Variants of a minibinder against a Cytophagia NAD(P)-dependent oxidoreductase

The target was an NAD(P)-dependent oxidoreductase from Cytophagia.

Target sequence: MKKNISIYGGGWVGAPLAFKLALAEFEVTVSASSAHKQAKHPNIKVVEFRAEPNMEKGLWDEMNQSEIQIWAIPPRRKKNSEEFYLQILQDWLSVLDEKIVKKIIFLSSTSIYQNVSDIVDEKSAIVETSLMAQAEQLIQASKIPSVTLRLGGLMGGDRFVAKYFSGRRNDGANCPVNYVHKDDVVALCTLTVEKINKGIYNIVAPIHPTKGEVGENDIEKRNMPAGTWDYSQPCLGGKIISGEKITKELKYQFKHPDPMEF

Starting binder sequence: MYEEKFKKYLKKALKAAENEEEFEKAVYYLSKAHRYALKAKYEGKKLGLDLDKGEVFYNEKYMTGEERKKLEKLLKRIFER

The predicted pose of the binder on its target:
Amino acid sequence: MKKNISIYGGGWVGAPLAFKLALAEFEVTVSASSAHKQAKHPNIKVVEFRAEPNMEKGLWDEMNQSEIQIWAIPPRRKKNSEEFYLQILQDWLSVLDEKIVKKIIFLSSTSIYQNVSDIVDEKSAIVETSLMAQAEQLIQASKIPSVTLRLGGLMGGDRFVAKYFSGRRNDGANCPVNYVHKDDVVALCTLTVEKINKGIYNIVAPIHPTKGEVGENDIEKRNMPAGTWDYSQPCLGGKIISGEKITKELKYQFKHPDPMEF
Amino acid sequence: MYEEKFKKYLKKALKAAENEEEFEKAVYYLSKAHRYALKAKYEGKKLGLDLDKGEVFYNEKYMTGEERKKLEKLLKRIFER
């Protein structure tokens, strides 16, 4: 039986996720700031919706009726955005009816982990005071079963590695990267809809070149201005995040396993 | 195997360290060796290098006594700069 899905945030991840789920014959409602900017598909309903703190509860009605609720709105890095983000999440959770909603999928971040030179997995210590730790705590306190997907540094399309390093001085040349390609995030989110009911999972490419290696390689490949790198400084606290939990559970093979090839 | 990759990059790091002009190369290779030490540790094998603490825990399976001394000297250069 086909399930109804709501995706909050029809942006860089949310839009392709909505389309992939619609092609898999799910009924998808996706929020966007403008309905006419979304791909058209018979199984996609676009709701013009922008989550704001202290919204009237009735304004959630077009989004909160689906059995599966996917939160893909990232926190903004602007002033006051963190306080509003947590309030918006609390407001959202308060309007979900557990008789209707059967699963939450929350897109979190691997920035939640402490900076240690170690292999880091889902059992590793987190920075409990971080925004994403507080957000995850709100999600996990819900009576509705939740899946938390901790995403590595998102890449793909117009977010290519060289864009961030070309023509500038770059820190952490010897530090391993923890990136993930958008295509793999979308694929794993889609499999999560059908196959995972509860838990916390890292989504990170399995290969971890150094920032200098991937940065110089991508800059050269794209024929862009060189960056400046200092390889005389070792990487202290350079974590390597394991994504093996989700790939073993789903028997998933990454489409883009190596950031050197993004 | 992670142990073999560790030995490979440790040797490259120590060879580069013999030349003052190749210090960045020595640190680069040491950083690669350290990443394989971390991967081996995750599989239950302690290869004896901890860059966060600047420490070496000698294990003759993975380095010679001469290599240990050279590694300790390289770490001193790195952390006393």

All structures and outcomes here are computed predictions, and none has been tested by experiment.

Round 1. The edits S31M/L38H, made to the starting binder, were predicted to be harmful. Both sat on helix 2, where S31 had rested against target N174 and L38 against target S117, D118 and I119. The variant could not be placed reliably, so its contacts were unknown. Methionine may have been too long, or histidine too polar, but the effects could not be separated. The starting binder remained the working design.

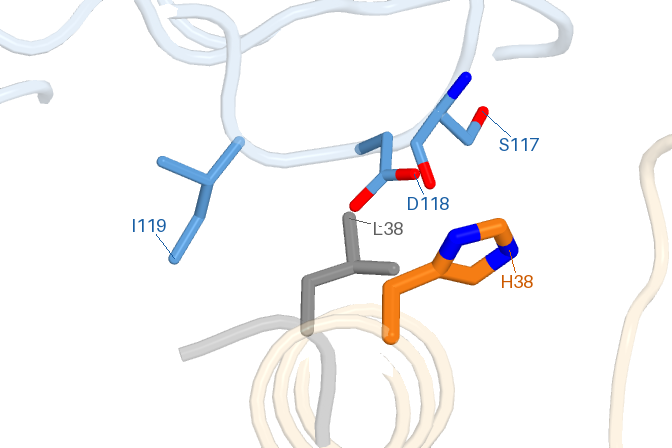
Binder edit L38H beside target S117, D118 and I119, with the old side chain in gray, the new one in orange and target residues in blue. Dashes in these pictures mark polar contacts in a single prediction; some don't hold up in repeat predictions, and the text doesn't count them.

Round 2. With Y42R/L51V, predicted affinity fell. On helix 2, binder Y42 had lain against target I119 and hydrogen-bonded to target D121, while the binder's loop residue L51 only grazed target P234 and L236. Arginine might in principle have paired with the aspartate, but no dependable pose emerged. Loss of the aromatic ring was one plausible cost, and neither edit was kept.

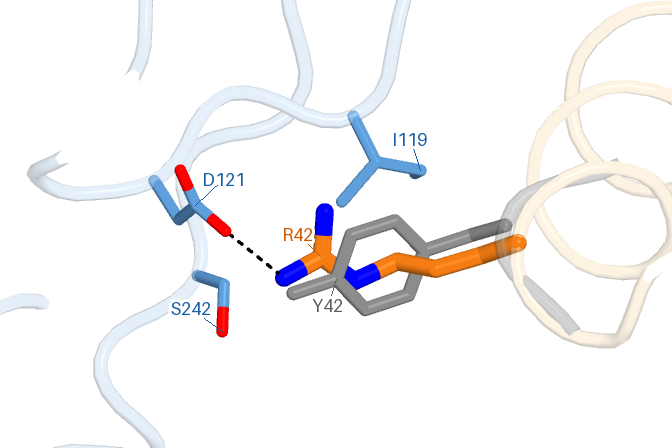
Binder edit Y42R with target I119, D121 and S242.

Round 3. E24Y/Y28N lowered predicted affinity and was set aside. Binder E24, on helix 2, had contacted target Y231 and S232 while sitting near the like charge of target D230. A turn along, Y28 had packed against target E213 and Y231 and hydrogen-bonded to that glutamate. The variant's position was uncertain, but any relief of charge repulsion may have been outweighed by asparagine's shorter reach and lack of a ring.

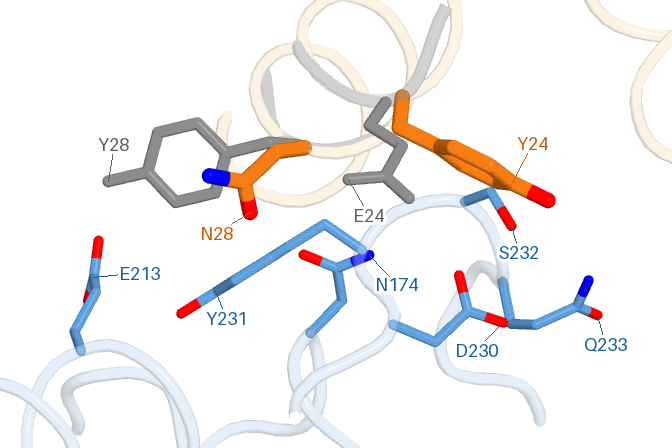
Binder edits E24Y/Y28N, overlaid on the earlier design's pose, near target E213, D230, Y231 and S232.

Round 4. The pair V27L/H34F, both on helix 2, was predicted to do harm and was dropped. Binder V27 had fitted against target S232 and P234, whereas H34 had only brushed target S117. Both replacements offered more nonpolar surface, yet the variant found no convincing placement. Leucine may have crowded a space that suited valine, although the phenylalanine could equally have been responsible.

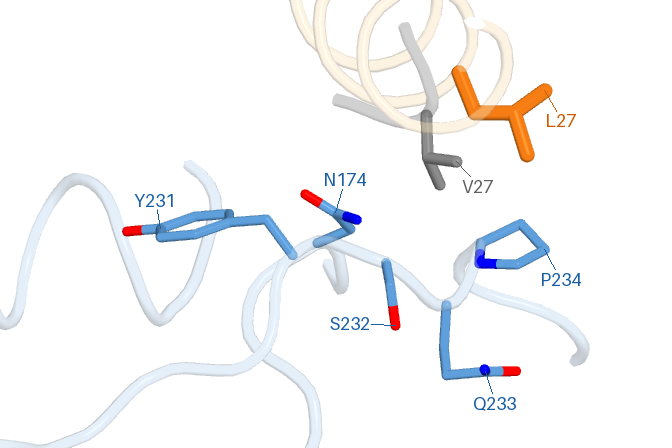
Binder edit V27L beside target Y231, S232, Q233 and P234.

Round 5. After S31A/D52I, predicted affinity fell sharply, and the working design stayed as it was. The binder's loop residue D52 had nestled against target S117, hydrogen-bonding to it and to the backbone of target S117 and G237. An isoleucine side chain cannot make such bonds, a likely reason for the fall. Alanine also removed the hydroxyl beside target N174, and there was no trustworthy pose from which to read new contacts.

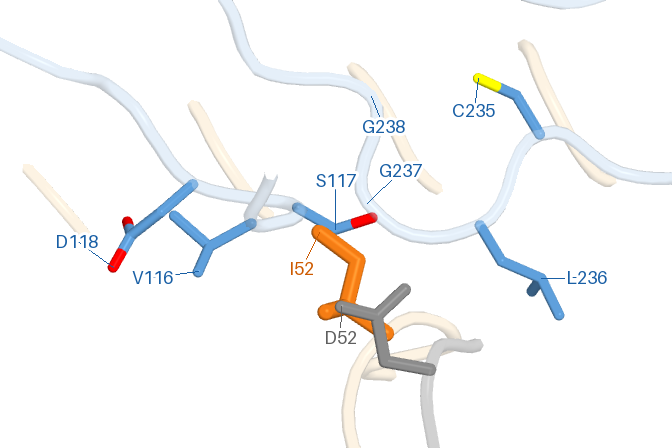
Binder edit D52I, overlaid on the earlier design's pose, among target V116, S117, L236 and G237.

Round 6. Y28N/Y42S was predicted to be harmful and was not carried forward. The two helix 2 tyrosines had each combined packing with a hydrogen bond to an acidic group, Y28 with target E213 and Y42 with target D121. Their replacements were still polar but probably too short to do either job, though the bound arrangement was unresolved. As in round 3, Y28N had a partner, so its own cost was unknown.

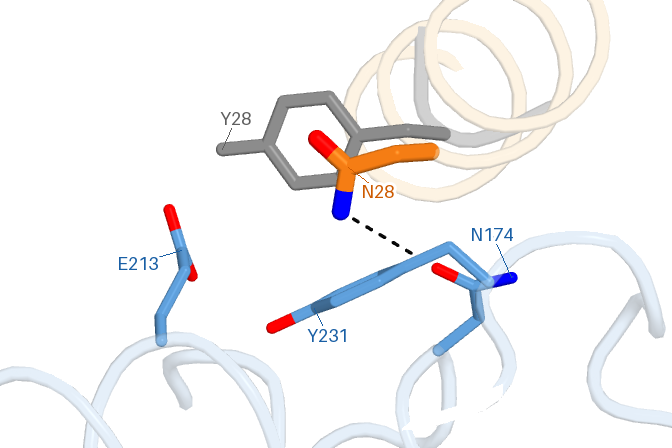
Binder edit Y28N with target N174, E213 and Y231.

Round 7. Predicted affinity declined with H34L/D52M, and both edits were discarded. Binder H34 had little contact to lose, while D52 had linked two target loops through S117 and G237. No reliable complex was obtained. Methionine is flexible and unbranched, but like isoleucine it lacks a carboxylate, which again suggested that the lost hydrogen bonds mattered.

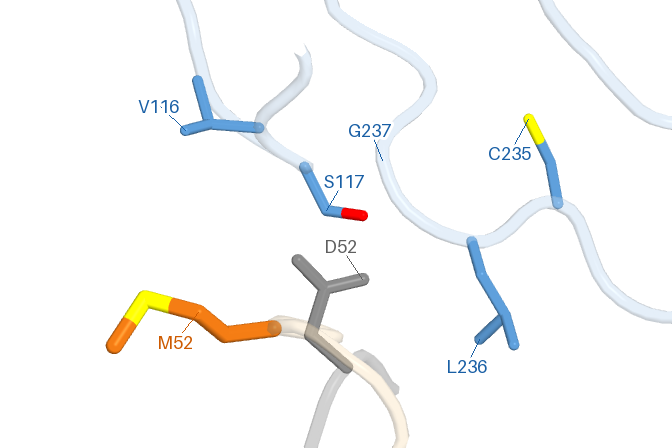
Binder edit D52M near target V116, S117, L236 and G237.

Round 8. V27I/I78F was predicted to be very harmful, leaving the working design unchanged. Binder V27 on helix 2 and I78 on helix 3 had both leaned on target P234. Enlarging the two together may have overfilled the space around that proline. This would agree with round 4, but the variant's placement was too doubtful to show a clash.

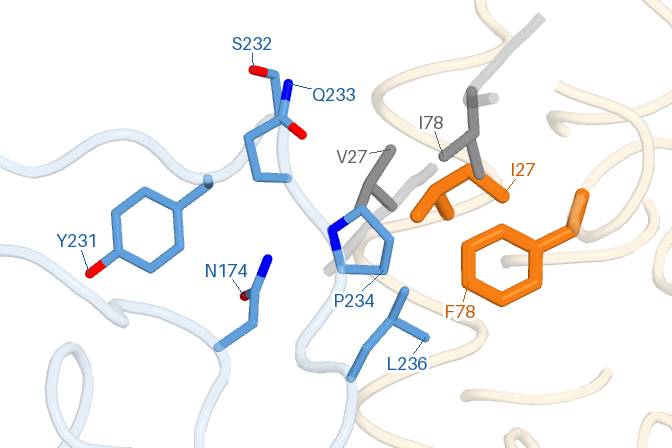
Binder edits V27I/I78F with target S232, Q233, P234 and L236.

Round 9. With L38I/K39Y, predicted affinity rose, and the variant became the working design. On helix 2, I38 kept leucine's contacts with target S117, D118 and I119 and added target I240. Binder K39 had scarcely reached target I119, whereas Y39 settled against target I240. Elsewhere, binder R35 lost its packing with target P176, and binder Y42 its hydrogen bond to target D121. Better coverage of the nonpolar I240 side chain may have outweighed those losses, though neither edit could be credited alone.

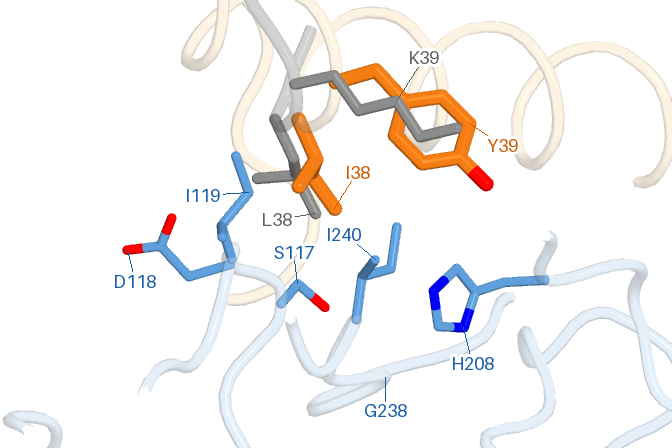
Binder edits L38I/K39Y beside target S117, D118, I119 and I240.

Round 10. F23V/I38E brought a steep drop in predicted affinity and was not retained. Binder F23, early in helix 2, had covered target S232, and valine offered less surface to do so. The other edit put a negative charge where isoleucine had touched the target's acidic D118 and nonpolar I119 and I240. Repulsion and the cost of burying a charge were reasonable suspects, although the variant had no credible pose.

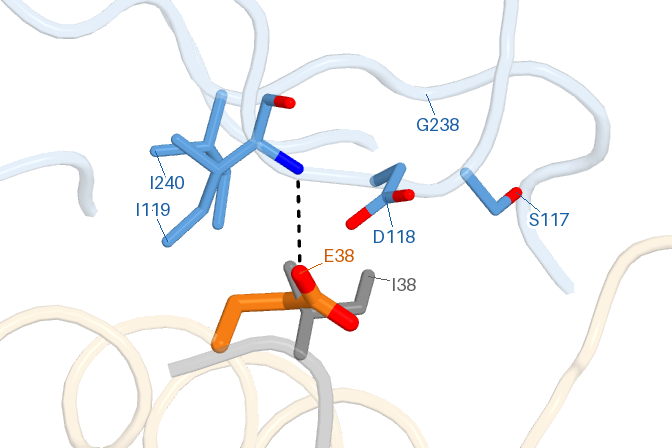
Binder edit I38E among target S117, D118, I119 and I240.

Round 11. The combination E24L/D52E was predicted to be strongly harmful and was also left behind. Leucine removed the binder's charge near target D230, while glutamate kept the charge at binder position 52 but extended it by one carbon. The new contacts could not be established. One reading was that the hydrogen bonds to target S117 and G237 needed aspartate's exact length, though E24L may have contributed.

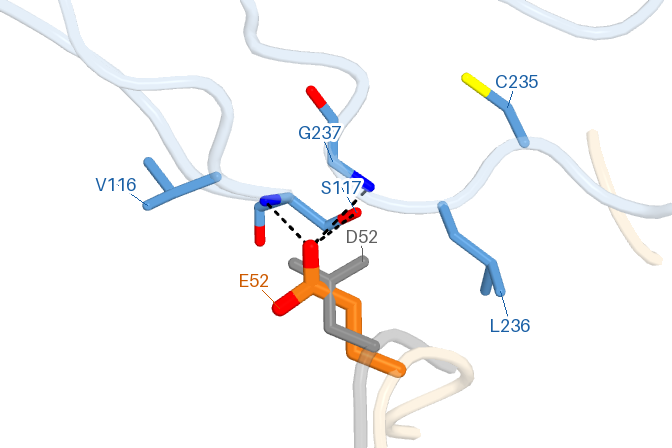
Binder edit D52E beside target S117, C235, L236 and G237.

Round 12. S31N/R81T raised predicted affinity greatly, and both edits joined the working design. On helix 2, N31 kept serine's contact with target N174, reached target P234 and hydrogen-bonded to the backbone of target C235. At the binder's C terminus, R81 had skimmed target S232, and T81 made no lasting contact. Binder Y39 gained packing with target I119, and binder Y42 gained packing and a hydrogen bond with target D118. Meanwhile, binder R35 lost a salt bridge it had been making with target E213, and I38 drew away from target I119 and I240. The contacts pointed to asparagine, whose amide offered bonding that methionine and alanine could not, but no variant isolated it.

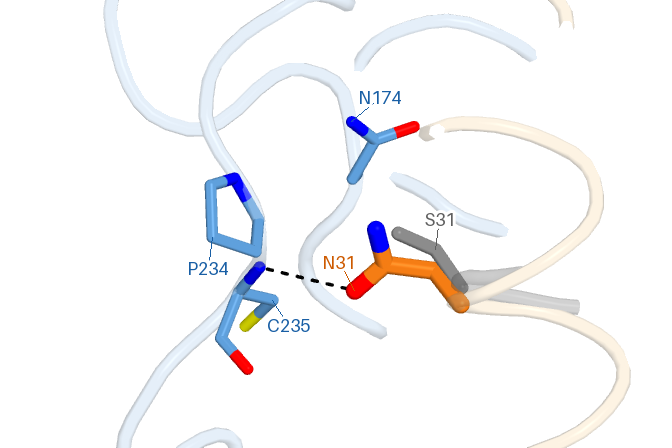
Binder edit S31N with target N174, P234 and C235.

Round 13. With E24Q/K41V, predicted affinity fell a long way, so neither helix 2 edit was adopted. Binder Q24 kept the packing against target Y231 and S232, shed the charge near target D230 and added a hydrogen bond to the backbone of target Y231. However, V41 made no steady contact where K41 had formed a salt bridge with target D118, and binder Y42 stopped packing against that aspartate. The losses around target D118 seemed the likelier cause.

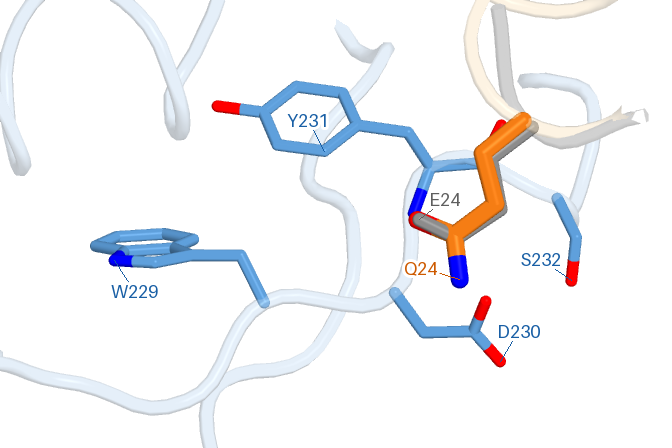
Binder edit E24Q near target W229, D230, Y231 and S232.

Round 14. R35L/L51M was predicted to be harmful, and the working design stood. On helix 2, R35 had hydrogen-bonded to the backbone of target H208 and lain against target I240, whereas L35 touched target P176 instead. In the binder's loop, M51 made firmer contact with target P234 than leucine had. Binder E24 and N31 gained hydrogen bonds to the backbone of target Y231 and N174, respectively, and I38 regained target I240. Given these gains, the contacts did not fully explain the decline, though losing arginine's long polar reach may have mattered.

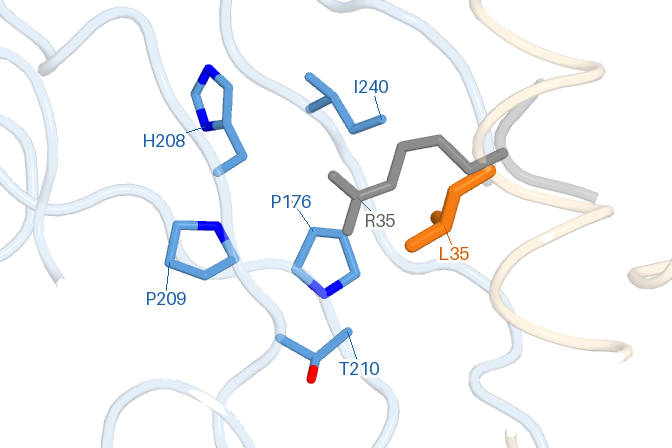
Binder edit R35L among target P176, H208 and I240.

The best design overall came from round 12. It carried S31N/L38I/K39Y/R81T, was predicted to be far better than the start, and had a confidently modelled interface.

Final binder sequence: MYEEKFKKYLKKALKAAENEEEFEKAVYYLNKAHRYAIYAKYEGKKLGLDLDKGEVFYNEKYMTGEERKKLEKLLKRIFET

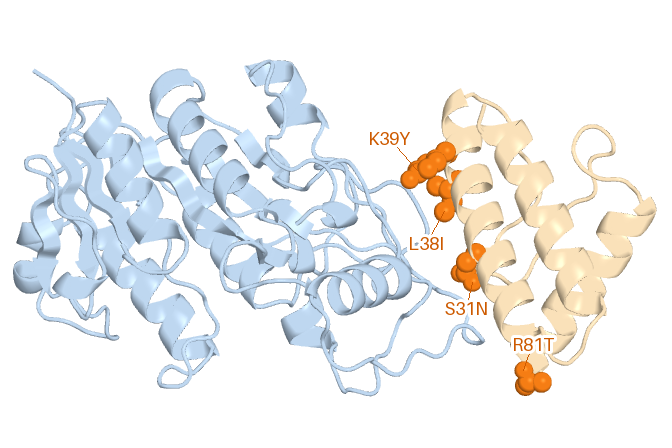
The whole final complex, with the target in pale blue, the binder in pale orange and the side chains of S31N/L38I/K39Y/R81T as orange spheres.

The predictions favored a binder that laid helix 2 across a site made mostly of target loops, combining closely fitted packing with hydrogen bonds to the backbone. The target's E213 and D118 each took a lysine and a tyrosine from the binder: K32 and Y28 for the former, K41 and Y42 for the latter. The target's backbone was met by a small amide at binder position 31, arginine at 35 and a short carboxylate at 52. Compact nonpolar residues at binder positions 27 and 78 suited target P234, flanked by binder F23 on target S232 and F79 on target L236. Isoleucine at binder position 38 and tyrosine at 39 together covered the target patch of S117, D118, I119 and I240.

Because edits came in pairs, the warnings for single positions remained inferences. The predictions disfavored variants that replaced binder D52, even with glutamate, enlarged the residues at 27 and 78, gave up the tyrosines at 28 or 42, put an acid at 38, or removed the positive charge at 35 or 41. Removing the like charge at binder position 24 never produced a better design in the pairs tried. Overall, the predictions favored keeping these polar anchors and adding contact beside them with side chains sized to the space.